Mutating a nanobody against an AsnC family transcriptional regulator

The target is an AsnC family transcriptional regulator from Kiloniellaceae.

Target sequence: MDDIDKRIINALQRDGRLSYRALAAIVGLSTPAVSERVRRLEDLGIIQGYTVQIDRRKLGWSLTAFVRLICPQDHYQAVYRLARDQREILECHHVTGEDCFVIKLMARDVAHLEQVIERFHGIGRSISSLVLSTAQEDKPVSPV

Starting nanobody, numbered sequentially along its chain: EVQLVESGGGLVQAGGSLRLSCVASGITVENAWLAWYRQPPGNERDWVATIVGPALLYADSVKGRFTVSRDNAKNTLYLQMNSLEPEDTATYYCWDLNAHIWGQGTLVTVSS

Predicted starting complex, target first:
Amino acid sequence: MDDIDKRIINALQRDGRLSYRALAAIVGLSTPAVSERVRRLEDLGIIQGYTVQIDRRKLGWSLTAFVRLICPQDHYQAVYRLARDQREILECHHVTGEDCFVIKLMARDVAHLEQVIERFHGIGRSISSLVLSTAQEDKPVSPV
Amino acid sequence: EVQLVESGGGLVQAGGSLRLSCVASGITVENAWLAWYRQPPGNERDWVATIVGPALLYADSVKGRFTVSRDNAKNTLYLQMNSLEPEDTATYYCWDLNAHIWGQGTLVTVSS
């Protein structure tokens, strides 16, 4: 990973729709040279794909919450099934410490949010926190 | 042991007011995720209002008429109900989301 590769990664994280010509101008290379570098970064799995950022509130998802869940190991598959199958569950992390999972989820309104959280009731003991505001998310990642 | 005990229900004429109380033990209302739900006769429970931290959230059907508040010194959640209508007739429940505990409910009847 050289400085040009780092600049390519930074530029694409800010605008994934950049043409190879525009990206070449930004990093000071020819278009074929940038195309080769981007393809190599994709082949190495450093660039895993391209997506869009969405404002969930404009799609009707007005609330976000975090759920901390403690459950026995024989209930883990139920957690994985909920995370996979429920469109409201955005992230599900198996963590160290006394909690087993930290889950990020969304909902249309308070009644819906409380229903989504209640889906964990038979699986384990949970503590939920409503997100009041988000100061930062989806920050570009710089290489070490 | 967590307990929630509602009180303050009763019979009131349309246009009137009532204040419901939910006294908590085993939890601290200041940091709890607490809600009011109501169950009209023959119907399912409907969400009314929620208080969690500084957030106060209301169902559209009660906005401007109902106010939720808490008294941390008394460990009590309140629901002030103004401009009551017959469709507000229901058993009102206090609920703690994280403890998964319901109160036993208090009946509010609004006569025309």

Every structure and every effect on binding described here is a computed estimate, and none has been measured.

The first design makes the mutation Ala55Asp in the nanobody's CDR2. Following it, the target is predicted to be bound less well than by the parent, meaning the best design so far, here the starting nanobody. Ala55 only grazes the target's Leu130 and Leu132, and with aspartate no reliable complex emerges. A short, charged side chain may be hard to keep hydrated beside two leucines. Alanine stays.

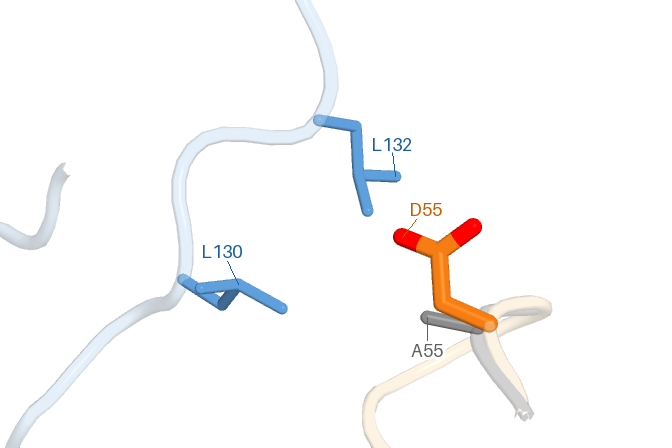
Ala55Asp is overlaid on the parent's pose near target Leu130 and Leu132, with the old side chain gray, the new one orange and target residues blue. Here and below, any dashes link polar atoms that lie close in one sampled model; the text goes by what most predictions agree on, which may be fewer bonds.

Introducing Leu97Tyr into the parent's CDR3 greatly loosens its predicted grip. Leu97 rests against Glu114 and Ile117 on a target helix, whereas the tyrosine variant cannot be placed with confidence. The likely reading is that a large, rigid ring fits poorly where an aliphatic side chain lay. The mutation is dropped.

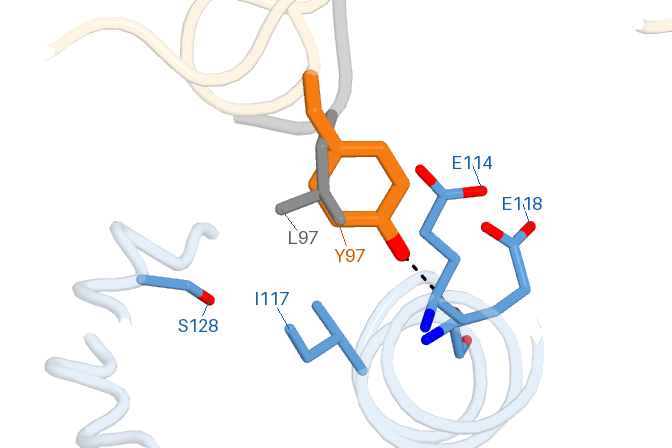
Leu97Tyr is shown with target Glu114, Ile117, Glu118 and Ser128.

Against the target, the variant combining Thr50Phe in CDR2 with Leu97Arg is expected to perform worse than the parent. Thr50 touches target Val110 and hydrogen-bonds to target Glu114, a bond that a phenylalanine side chain cannot make. Arginine, meanwhile, puts a charge where leucine met target Ile117. The new contacts are uncertain and either mutation could be responsible. Neither is kept.

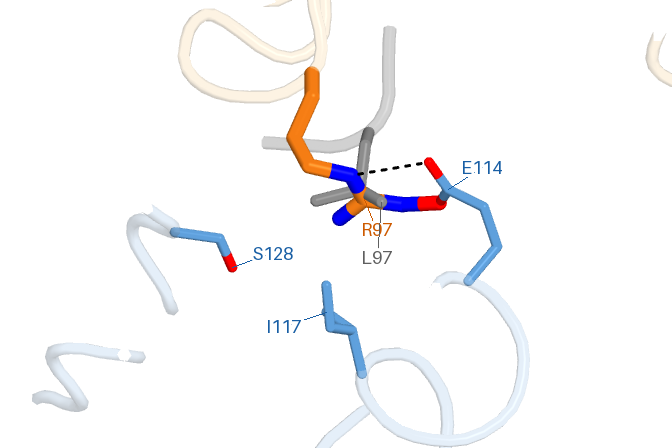
Leu97Arg is shown with target Glu114, Ile117 and Ser128.

Following Ala55Arg, modelled binding is weaker than the parent's. Alanine's light touch on target Leu130 and Leu132 gives way to an unsettled binding mode. The bulky guanidinium group may be awkward at this nonpolar edge, but there are no dependable contacts to confirm that. The parent stands.

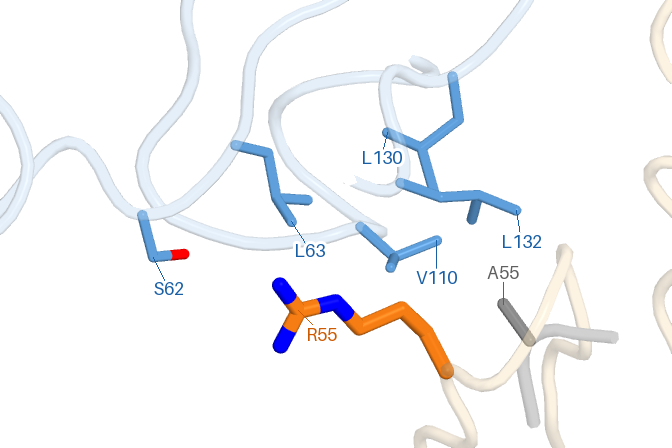
Ala55Arg is shown with target Ser62, Leu63, Val110, Leu130 and Leu132.

Grafting Pro54Val and Leu97Asn onto the parent sharply weakens its computed hold. Pro54 in CDR2 lies against target Leu132, and Leu97 against the target helix, but neither replacement can be located reliably. Losing proline may relax the loop, and asparagine offers target Ile117 little nonpolar surface. These possible costs cannot be separated, and both mutations are discarded.

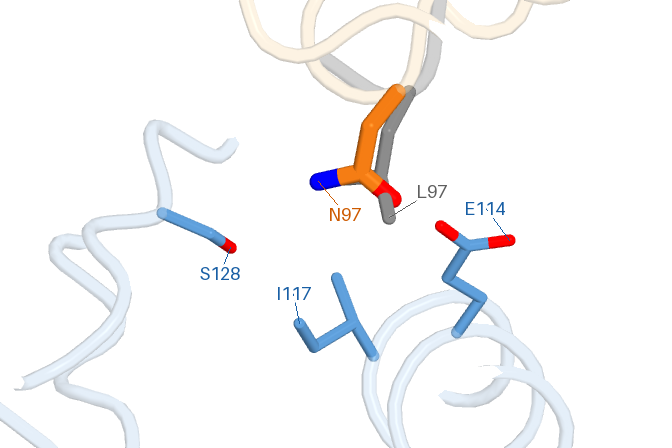
Leu97Asn is overlaid on the parent's pose near target Glu114, Ile117 and Ser128.

The Thr50Ile variant is predicted to perform far worse than the parent. Isoleucine shares threonine's branched shape and could in principle still meet target Val110, but it is larger and has no hydroxyl for target Glu114. No convincing complex forms in the model, which suggests that the hydrogen bond, the small size or both matter. Thr50 stays.

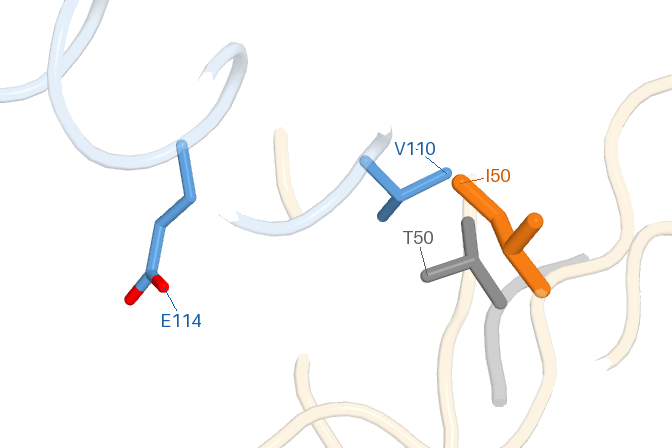
Thr50Ile is shown with target Val110 and Glu114.

Following Val29Phe in CDR1, the target is expected to be bound about as well as by the parent. Neither valine nor phenylalanine makes lasting contact with the target, which probably explains the indifference. The parent is unchanged.

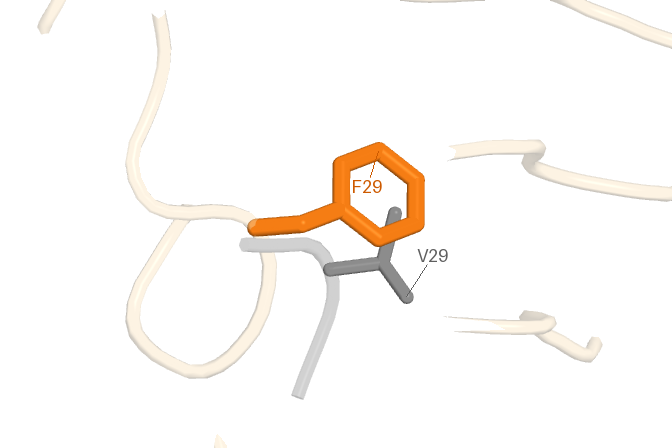
Val29Phe is shown with no target residue near enough to draw.

Putting Leu97Lys into the parent greatly loosens its modelled grip. One might imagine a salt bridge to target Glu114, yet the variant finds no well-defined position. Leucine also covers target Ile117, and a long, charged side chain is presumably a poor substitute there. An acid nearby does not guarantee that a base will help, and lysine is rejected.

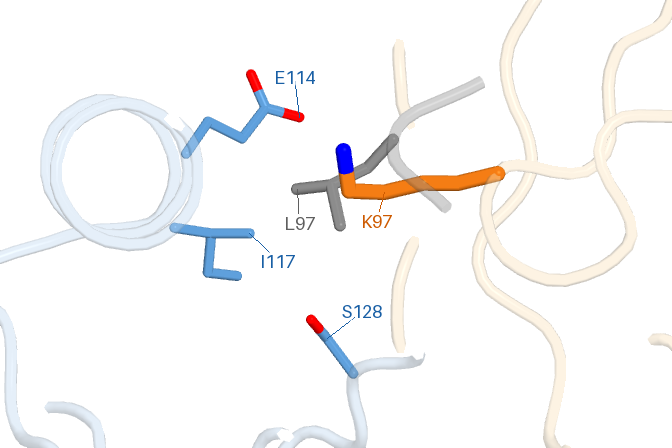
Leu97Lys is shown with target Glu114, Ile117 and Ser128.

Against the target, the CDR3 variant Asn98Val is computed to perform far worse than the parent. Asn98 lies along a target strand at Ile127 and Ser128 and hydrogen-bonds to the backbone of that serine. With valine the complex becomes uncertain, plausibly because a branched, nonpolar side chain is ill suited to exposed backbone. Asparagine is retained.

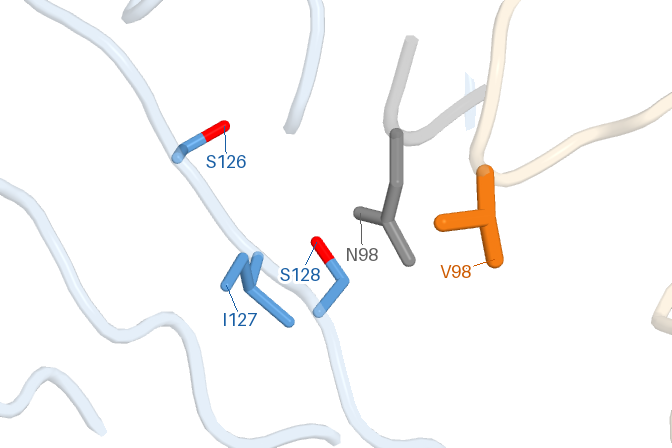
Asn98Val is shown with target Ser126, Ile127 and Ser128.

Following Val29Phe together with Leu57Phe in CDR2, the target is predicted to be bound better than by the parent. Leu57 reaches only target Val110, while Phe57 spans a hydrophobic patch made of target Leu63, Val110 and Leu130. The nanobody's Trp33, already hydrogen-bonded to target Glu114, now presses against it too. Phe29 still has no lasting contact and was neutral alone, so the ring at position 57 probably supplies the gain. Both mutations pass into the new parent.

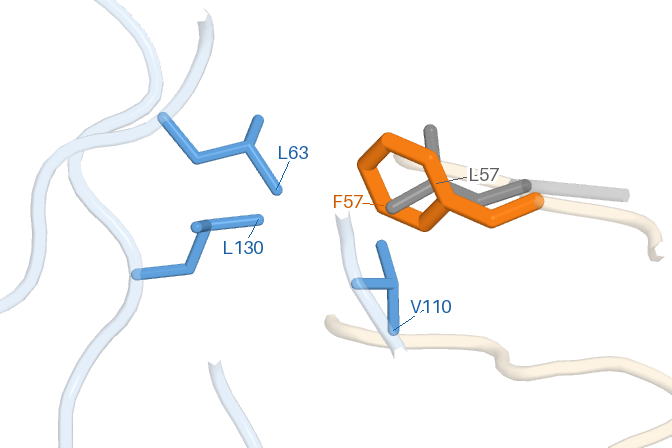
Leu57Phe is shown with target Leu63, Val110 and Leu130.

Grafting Ala55Lys onto this parent leaves its predicted grip about the same. Where alanine brushed target Leu130 and Leu132, lysine leans on Leu132, and the nanobody's Asn98 regains close contact with target Ser128. Lysine's flexible chain may lie on the leucine while its charge stays in water. Aspartate and arginine were tried on a different parent, so they are not strictly comparable. The added contacts bring no clear benefit, and Ala55 stays.

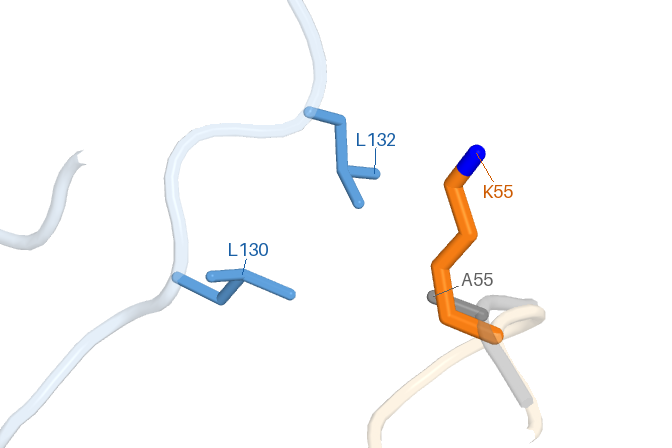
Ala55Lys is shown with target Leu130 and Leu132.

The variant carrying Ala55Tyr and Phe57Arg is expected to perform far worse than the parent. It swaps the ring covering target Leu63, Val110 and Leu130 for a charged group and adds bulk beside target Leu132, leaving no trustworthy arrangement. Loss of hydrophobic cover is a plausible cause, though the tyrosine may contribute. Neither mutation is carried forward.

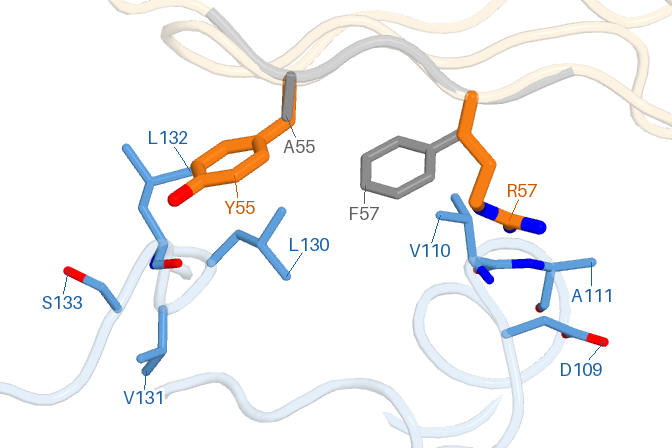
Phe57Arg and Ala55Tyr are overlaid on the parent's pose near target residues including Val110, Leu130 and Leu132.

Following Asn98Glu, the target is predicted to be bound less well than by the parent. Glutamate preserves both the contact with target Ile127 and the hydrogen bond to the backbone of target Ser128, so the local contacts do not explain the decline. Elsewhere, the nanobody's Phe57 loses touch with target Leu63. Added negative charge may also be unwelcome on a target face bearing Glu114 and Glu118. Asn98 stays.

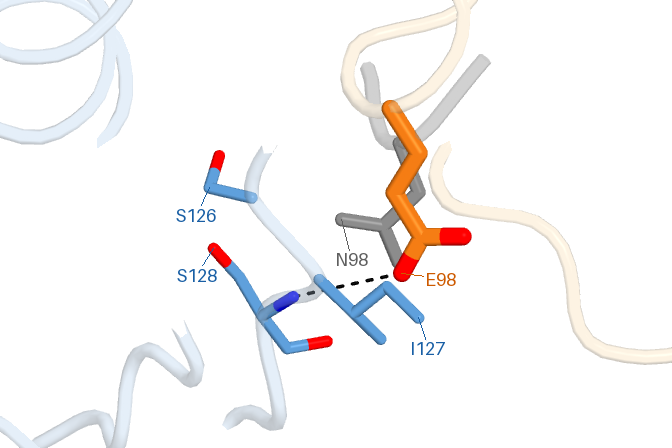
Asn98Glu is shown with target Ser126, Ile127 and Ser128.

Adding Phe57Met and His100Thr to the parent severely weakens its computed hold. Methionine lacks the flat ring that covers target Leu63, Val110 and Leu130. In CDR3, His100 hydrogen-bonds to target Glu118 and His121 and rests against the latter, and threonine may be too short to do the same. The variant's placement is unresolved, and the loss cannot be assigned to one mutation. Both are dropped.

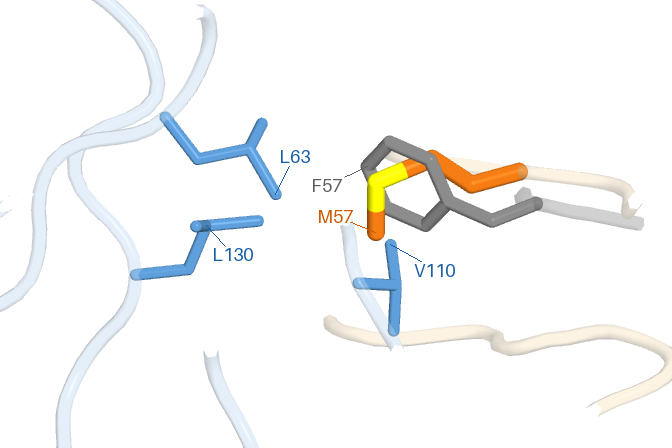
Phe57Met is shown with target Leu63, Val110 and Leu130.

Against the target, the CDR1 variant Ala35Ser is predicted to outperform the parent. Alanine scarcely reaches target Glu114, whereas serine hydrogen-bonds to it, joining the nanobody's Trp33, Tyr37 and Thr50. A carboxylate enclosed in an interface needs donors to replace the water it loses, and serine appears to supply one with little added bulk. This design becomes the parent.

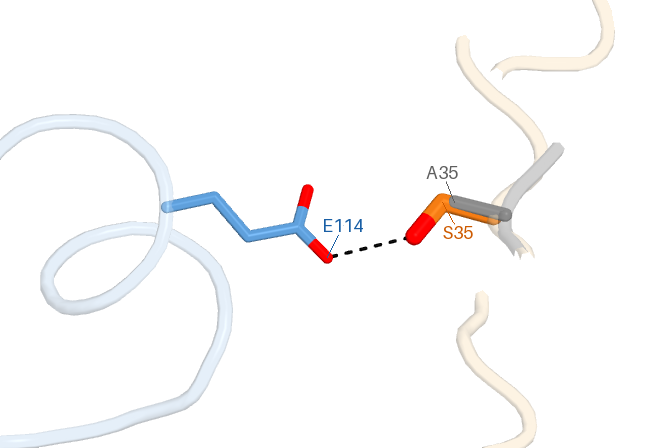
Ala35Ser is shown with target Glu114.

Following Phe57Tyr, modelled binding is on par with the parent's. Tyrosine covers the same target residues, Leu63, Val110 and Leu130, suggesting that the ring does the work and the hydroxyl adds little. Phenylalanine is kept.

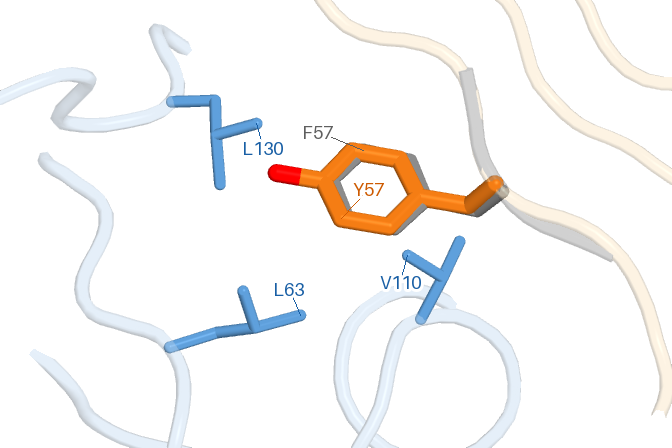
Phe57Tyr is shown with target Leu63, Val110 and Leu130.

Grafting Leu97Val onto the parent improves its predicted grip. Valine meets target Glu114 and Ile117 just as leucine does, so the contact partners alone do not explain the gain. A shorter, less flexible aliphatic group may settle more easily against the helix, which would agree with the poor showing of tyrosine and lysine. Valine is adopted.

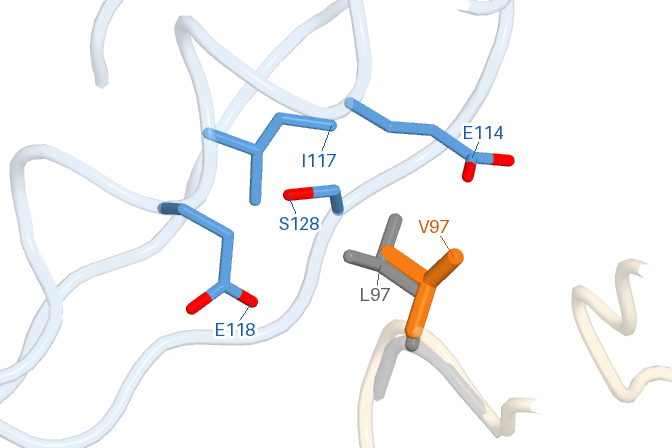
Leu97Val is shown with target Glu114, Ile117, Glu118 and Ser128.

The best design overall carries Val29Phe, Ala35Ser, Leu57Phe and Leu97Val. It is predicted to bind far better than the starting nanobody, and its interface is modelled with confidence.

Final sequence: EVQLVESGGGLVQAGGSLRLSCVASGITFENAWLSWYRQPPGNERDWVATIVGPALFYADSVKGRFTVSRDNAKNTLYLQMNSLEPEDTATYYCWDVNAHIWGQGTLVTVSS

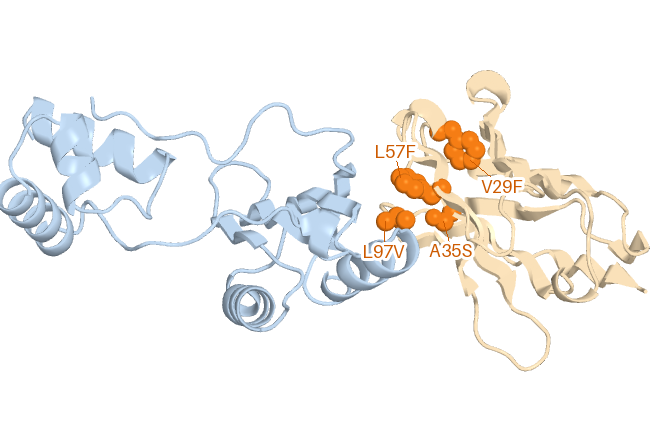
The whole final complex shows the target in pale blue and the nanobody in pale orange, with side chains that differ from the start as orange spheres.

The predictions favor a binder that surrounds target Glu114 with neutral hydrogen-bond donors, here Trp33, Ser35, Tyr37 and Thr50, with small hydroxyl-bearing side chains preferred at 35 and 50. They also favor an aromatic ring at binder position 57, either phenylalanine or tyrosine, across target Leu63, Val110 and Leu130. Binder position 97 does best with a compact aliphatic side chain against target Glu114 and Ile117, valine ahead of leucine. At binder position 98, asparagine is the best of the residues tried against the backbone of target Ser128.

Around this core, binder His100 and Trp95 engage target Glu118, with His100 also reaching target His121. Binder Trp47 covers target Val110 and Ala111, while binder Val52 and Pro54 meet target Leu130 and Leu132. None of these binder residues is mutated alone, so their individual worth is unknown. Phe29 appears to be a passenger.

The predictions argue against a bulky ring or a charge at binder position 97, a larger nonpolar residue at 50, and valine or glutamate at 98. Nothing tried at 55 improves on alanine, and both designs that remove the ring at 57 fare far worse, although each carries a second mutation. On this target, the predicted gains come from modest changes that keep nonpolar surfaces covered and give target Glu114 another donor.